# Antibody mutations at the surface of a Tc1-like transposase domain

The target is a transposase Tc1-like domain-containing protein from Euteleosteomorpha.

Target sequence: MAKTKELSKDTRNKIVDLHQAGKTESAIGKQLGVKKSTVGAIIRKWKTYKTTDNLPQSGAPRKISPRGVKMITRTVSKNPRTTQEDLVNDLQRAGTKVTKTTISNTLRRQGLKSCSAKRVPPA

Starting antibody Fv, with heavy chain (HC) and light chain (LC) each numbered sequentially: VH: QVQLQQSGAELVRPGTSVKVSCKASGYTFTDEYMQWIKQRPGQGLEWIGVIDPDDGDTDYNANFKGKATLTADKSSSIVYMQLSSLTSDDSAVYFCARLTSSDTHGFTYWGQGTTLTVSS VL: DVVMTQTPLSLPVSLGDQASISCSSSQSVYYSYSGNNLHWYLQKPGQSPKLLIYKASNRASGVPDRFSGSGSGTYFTLKISRVEAEDLGVYFCSQVYDRPYTFGGGTKLEIK

A model of the two together, with the target as the first chain:
């Protein structure tokens, strides 16, 4: 039974403690029986967020930047048949991963909820 | 016994580069980060950066990016710090230092210091 | 960056006096698992700094019990109950909580 990517809170805290004591990631991994890559991920998370608590997994919705908001708003305005999938793909090509729900919420906040990208059969 | 033995004093001209060494003994070289600290005369201590001697990964104080370059030689257990484009502001004592193992977290082990004088 | 502010800059004393040195940080250096990442050092002329107190209140090996540290979070104090000649020098605090690691500006303990 392997918890391959989920460590106990105590182990995650010990990793940070050893890092603060000046141990290399390789040495921490050997001492605690943890993969070096996992040690590195915990340390980087702590450096960024000052926590060892689990964060939302990959695939969690990301915020759309103000420029991304302008881009999707213009796209919908110019192309009434634009789908939410089209906007996901557009933002992904621009380096932003978001869900359809995030896009729908963003468009609603921009006053486009009555003009939301609905599936409309080709005329 | 943990020992950090640094290279000797340097007298150099502005605009040149210098390379300071720190030889580590008494512990497993690749198990511990190596830190570098600057002390200008009559002034406090400034952290320069750190090297992981196992894989060569480095992290620098923003004030020293482009000024200091850390490297490590596993076969000899030596860390090097190169300082480039030297000016009189670089005149200082430079220490290599290591944090303690596990329990203490302070800068416990220090080299003897290397005095750098940049003279026009 | 965590800014360390140390006072006083100079502390003239007579031998046998009590001395007190303060260090504050611009943000907390406390982490619940590891405690206060605040450390004290003494640097004598011509020497490297030597660790005196680690994690705010723990004496390093061989440090006399006349040295004591206290404080938590953002404010810390080093006290010397009876200053001896060997205690003269420059005292520094440091945080080893977040990079870049930073030091207080130093306090010179010297004879009046």
């Amino acid at each position: 039974m392997a918890k391959t990517k989920e460590l106990s809170k105590d182990t995650r805290n010990k990793i940070v403690d050893l890092h603060q004591a000046g141990k290399t990631e390789s040495a921490i991994g050997k001492q605690l029986g943890v993969k070096k890559s996992t040690v590195g991920a915990i340390i980087r998370k702590w450096k960024t967020y000052k926590t060892t608590d689990n964060l939302p997994q990959s695939g969690a919705p990301r915020k759309i930047s103000p420029r991304g908001v302008k881009m999707i708003t213009r796209t919908v305005s110019k192309n009434p048949r634009t789908t939410q999938e089209d906007l996901v793909n557009d933002l992904q090509r621009a380096g932003t991963k978001v869900t359809k729900t995030t896009i729908s919420n963003t468009l609603r906040r921009q006053g486009l909820k009555s003009c939301s990208a609905k599936r409309v059969p080709p005329a | 016994q943990v020992q950090l033995q640094q290279s000797g004093a340097e007298l150099v001209r502005p605009g040149t580069s210098v390379k300071v060494s720190c030889k580590a003994s008494g512990y497993t070289f690749t198990d511990e980060y190596m830190q570098w600290i600057k002390q200008r005369p009559g002034q406090g201590l400034e952290w320069i950066g750190v090297i992981d001697p196992d894989d060569g990964d480095t992290d620098y104080n923003a004030n020293f990016k482009g000024k200091a370059t850390l490297t490590a030689d596993k076969s000899s257990s030596i860390v090097y710090m190169q300082l480039s484009s030297l000016t009189s502001d670089d005149s200082a004592v430079y220490f290599c230092a290591r944090l303690t193992s596990s329990d203490t977290h302070g800068f416990t082990y220090w080299g003897q210091g290397t005095t750098l004088t940049v003279s026009s | 960056d965590v800014v360390m502010t140390q006072t006083p800059l100079s502390l003239p004393v007579s031998l046998g006096d009590q001395a007190s040195i303060s260090c504050s940080s611009s943000q907390s250096v406390y982490y619940s698992y590891s405690g206060n990442n605040l450390h004290w050092y003494l640097q004598k002329p011509g020497q490297s700094p030597k660790l005196l107190i680690y994690k705010a209140s723990n004496r390093a090996s061989g440090v006399p019990d006349r040295f004591s540290g206290s404080g938590s979070g953002t404010y810390f104090t080093l006290k010397i109950s009876r200053v001896e000649a060997e205690d003269l020098g420059v005292y520094f605090c440091s945080q080893v909580y977040d990079r870049p690691y930073t030091f207080g500006g130093g306090t010179k303990l010297e004879i009046k």

All structures and binding outcomes here come from computer prediction, not from measurement.

## HC CDR3 and the target around Ala21

The first mutant combines HC leucine 99 to phenylalanine with HC histidine 105 to glutamate, and computed binding drops sharply. In the starting design, Leu99 rests against target Ala21 and Gly22, while His105 hydrogen bonds to target Asp17 and lies against Gln20 and Ala21. The mutant cannot be placed reliably on the target, so the starting design remains the reference, our best so far.

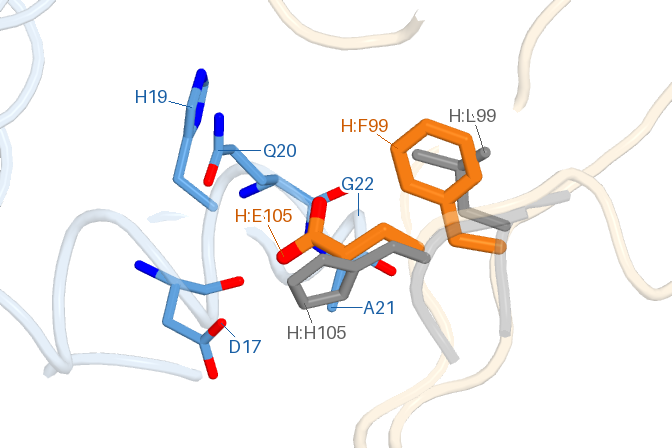
HC leucine 99 to phenylalanine and histidine 105 to glutamate, overlaid on the earlier pose near target Asp17, Ala21 and Gly22, with old side chains gray, new ones orange and target residues blue. In every panel, a dashed line is a polar contact in that particular model; the text follows the consensus of the predictions, so the two can differ.

Changing HC leucine 99 to asparagine gives a better predicted binder. Asn99 keeps the contacts with target Ala21 and Gly22, and LC Ser34 gains a hydrogen bond to target Asp17. A compact polar group may suit this stretch, where small target residues leave the backbone accessible. This mutant becomes the reference.

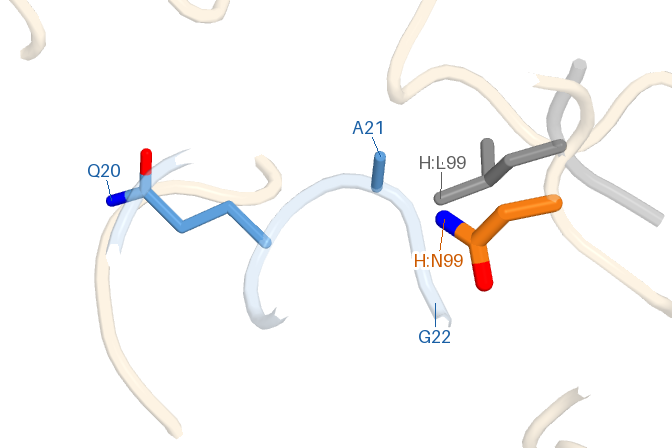
HC leucine 99 to asparagine, beside target Gln20, Ala21 and Gly22.

With HC histidine 105 to glutamate alone, the modelled interaction gets much weaker, again without a dependable pose. Glutamate probably cannot replace histidine's hydrogen bonds to the side chain and backbone of target Asp17, and it brings two negative charges together. This mutation could account for the first mutant's loss, leaving the effect of Phe99 unknown.

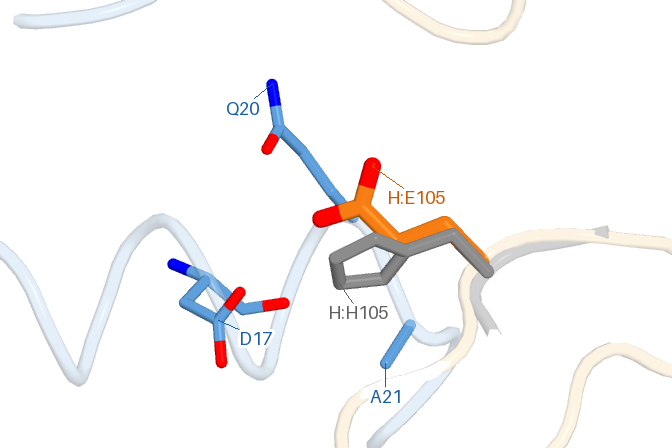
HC histidine 105 to glutamate, overlaid on the earlier pose near target Asp17, Gln20 and Ala21.

## The CDR1 loops and their neighbours

Computed binding goes up with HC glutamate 32 to lysine, HC serine 102 to glutamate and LC serine 34 to threonine. Lys32 still lies against target Lys23 but gives up the salt bridge. Glu102, replacing a serine that only grazed target Ala21, pairs with target Lys14 and Lys23 and touches Leu18. Thr34 swaps a hydrogen bond to target Asp17 for packing. No single mutation can take the credit, and all three enter the reference.

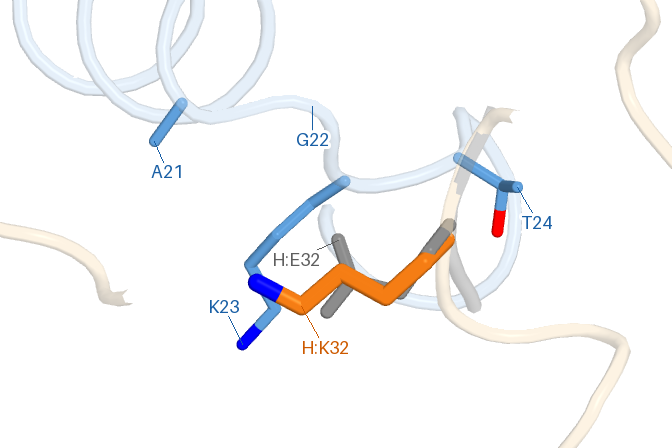
HC glutamate 32 to lysine near target Ala21 to Thr24, with the old binder overlaid on the new pose.

Pairing HC aspartate 31 to glutamate with LC asparagine 37 to valine has a strongly negative predicted effect. Glu31 preserves the backbone hydrogen bond to target Thr24 and the contact with Ala27, and Val37, like asparagine, only brushes target Gln20. LC Thr34 slips off target Asp17, but the contacts hardly explain so large a loss. Neither mutation is kept.

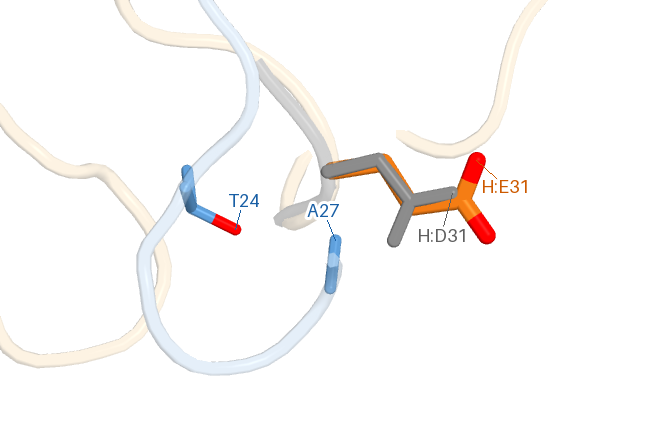
HC aspartate 31 to glutamate, beside target Thr24 and Ala27.

HC tyrosine 33 to glycine plus HC serine 101 to alanine makes a poorer predicted binder. Tyr33 spans target His19, Gly22, Lys23 and Thr24, hydrogen bonding to His19 and, through its backbone, to Gly22. Ser101 merely skims target Ala21. Neither replacement holds a lasting contact, and the missing ring is the likelier cause. The reference stands.

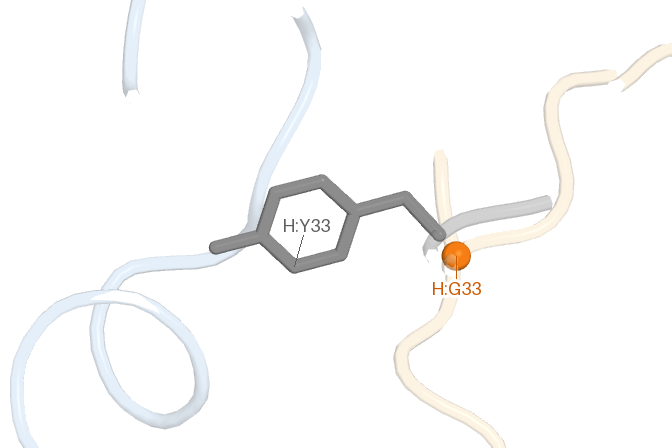
Close-up of HC tyrosine 33 to glycine, with the old binder overlaid on the new pose.

The modelled interaction weakens with HC aspartate 31 to glycine, HC aspartate 103 to tyrosine and LC aspartate 98 to glycine. Gly31 retains the backbone bond to target Thr24 but loses Ala27. Tyr103 adds only glancing contacts with target Lys14 and Ala21, where aspartate had nothing stable. Gly98 forfeits a salt bridge to target Lys50, a plausible cost. All three are dropped.

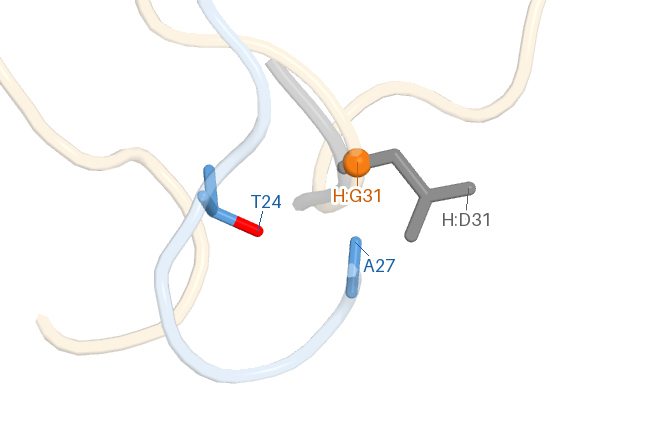
HC aspartate 31 to glycine, near target Thr24 and Ala27.

For HC threonine 100 to glycine with LC serine 32 to glutamate, the predicted effect is positive. HC position 100 only grazes target Ala21 before and after, and LC position 32 has no persistent contact either way. However, HC Lys32 gains a hydrogen bond to the backbone of target Ala21, so the benefit may be indirect, perhaps through loop adjustment. Both mutations join the reference.

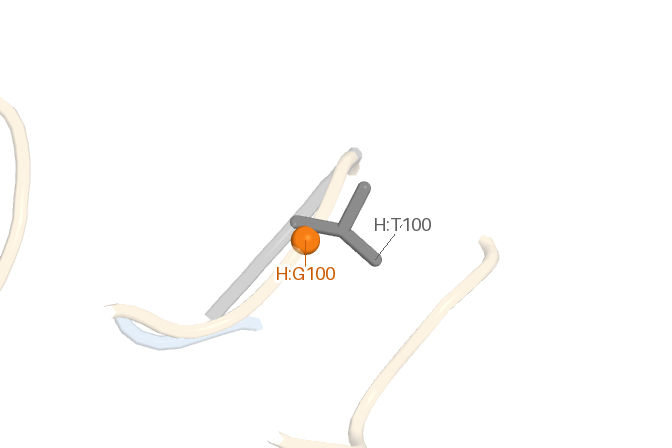
Close-up of HC threonine 100 to glycine.

Introducing HC tyrosine 33 to tryptophan and LC tyrosine 31 to isoleucine sends computed binding far down. Trp33 still covers target Gly22 to Thr24 and adds a hydrogen bond to the Lys23 backbone, but loses His19. Ile31 keeps target Trp46 and reaches Gln20, while losing Val16 and the hydrogen bond to Asn13. HC Glu102 also parts from target Lys23. Each tyrosine combines packing with hydrogen bonding in a way its replacement may not match, and both stay.

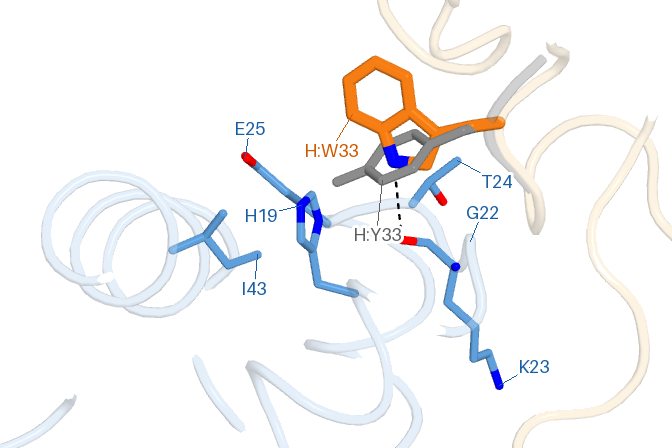
HC tyrosine 33 to tryptophan, among target His19, Gly22, Lys23, Thr24 and Ile43.

## HC CDR3 along the target's Asp17 helix

Reverting HC glutamate 102 to serine leaves computed binding about level. Glu102 has a salt bridge to target Lys23, a hydrogen bond to Gln31 and packing against Leu18, whereas serine makes only faint contacts. Those polar bonds apparently add little, perhaps because water competes for them. The reference keeps Glu102.

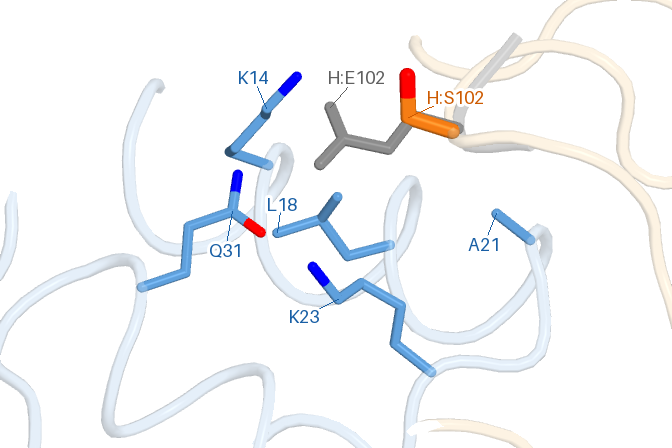
HC glutamate 102 to serine, near target Lys14, Leu18, Lys23 and Gln31.

The predicted effect of HC histidine 105 to tryptophan is neutral. Tryptophan loses the bond to the backbone of target Asp17 but still hydrogen bonds to its side chain and rests against Gln20 and Ala21. LC Tyr33 gains a hydrogen bond to target Lys9. Either ring offers an NH donor and a flat face, which may explain the tolerance. His105 stays.

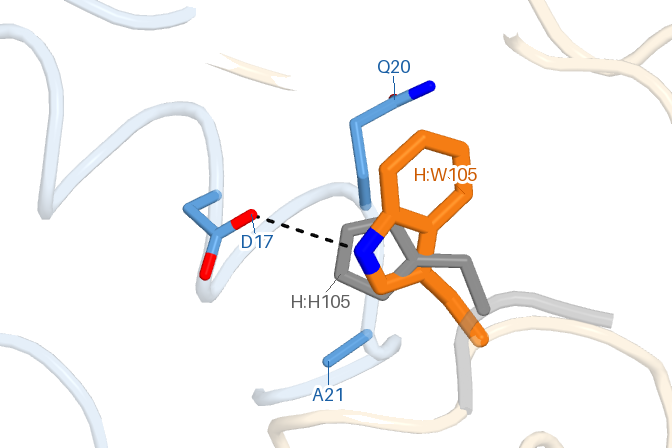
HC histidine 105 to tryptophan, beside target Asp17, Gln20 and Ala21.

## The CDR2 loops and surrounding contacts

With HC aspartate 54 to asparagine, the modelled interaction holds steady. Both residues sit at the fringe of target Ser26 and Lys36, so this charge seems dispensable. Neighbouring HC Asp55 is no longer close to the like charge of target Glu25, with no evident benefit. The reference is unchanged.

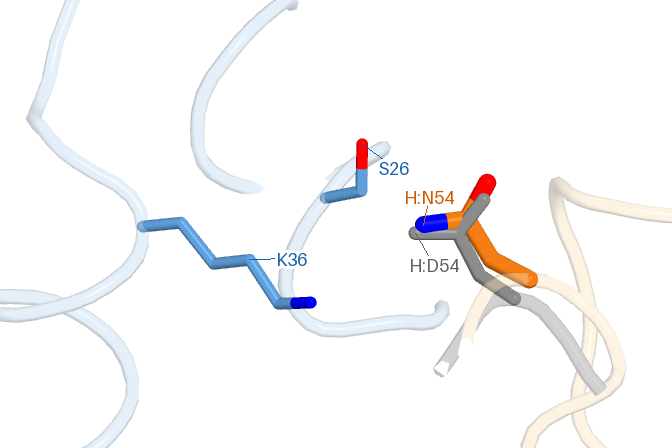
HC aspartate 54 to asparagine, near target Ser26 and Lys36.

A poorer predicted binder results from HC histidine 105 to arginine with LC threonine 34 to serine. Arg105 forms a salt bridge with target Asp17 and keeps the bond to its backbone, but stops packing against Asp17 and Gln20. Ser34 trades packing on target Val16, Asp17 and Gln20 for a hydrogen bond to Gln20. LC Tyr31 and Tyr33 lose some packing too. The added charge pair may not repay this looser fit, and neither mutation is adopted.

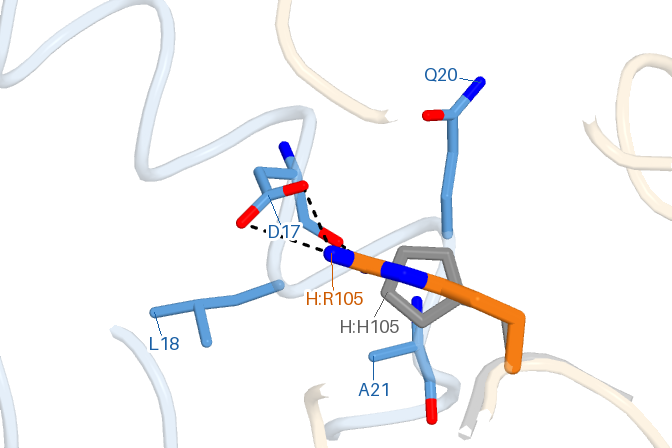
HC histidine 105 to arginine near target Asp17, Gln20 and Ala21, with the old binder overlaid on the new pose.

Combining HC aspartate 31 to glycine, LC glutamine 27 to arginine and LC lysine 55 to arginine barely moves computed binding. Gly31 again keeps the backbone bond to target Thr24 while losing Ala27. Neither arginine engages the target, and only Lys55's faint contact with target Asp17 disappears. This suggests the earlier Gly31 mutant suffered mainly from its other mutations. The reference stays.

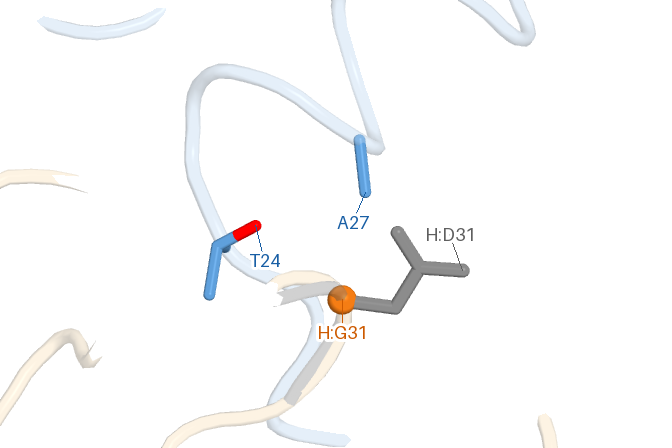
HC aspartate 31 to glycine, beside target Thr24 and Ala27.

## The interface as a whole

The best design carries HC Lys32, Asn99, Gly100 and Glu102, plus LC Glu32 and Thr34. It is a far better predicted binder than the starting antibody, with a confidently modelled interface.

Its sequence: VH: QVQLQQSGAELVRPGTSVKVSCKASGYTFTDKYMQWIKQRPGQGLEWIGVIDPDDGDTDYNANFKGKATLTADKSSSIVYMQLSSLTSDDSAVYFCARNGSEDTHGFTYWGQGTTLTVSS VL: DVVMTQTPLSLPVSLGDQASISCSSSQSVYYEYTGNNLHWYLQKPGQSPKLLIYKASNRASGVPDRFSGSGSGTYFTLKISRVEAEDLGVYFCSQVYDRPYTFGGGTKLEIK

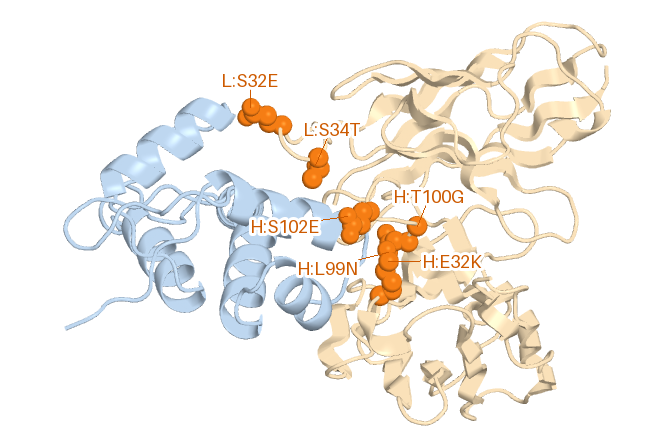
The whole complex, with the target pale blue, the binder pale orange and side chains that differ from the start as orange spheres.

The predictions favor close cover of the target from Asn13 to Thr24. At HC 105, that means a ring that donates a hydrogen bond to target Asp17, either histidine or tryptophan. At HC 99, asparagine is preferred to leucine against target Ala21 and Gly22.

Mostly on evidence from combined mutations, they also favor tyrosine at HC 33 for target His19 and the following loop, tyrosine at LC 31 for target Asn13 and Trp46, threonine at LC 34 for packing, and aspartate at LC 98 opposite target Lys50. HC 31 appears to contribute mainly through its backbone, while the charges at HC 54 and 102 look optional.

The clearest thing to avoid is an acid at HC 105, facing target Asp17. The predictions also discourage replacing those tyrosines, combining HC Glu31 with LC Val37, or giving up packing to gain a salt bridge.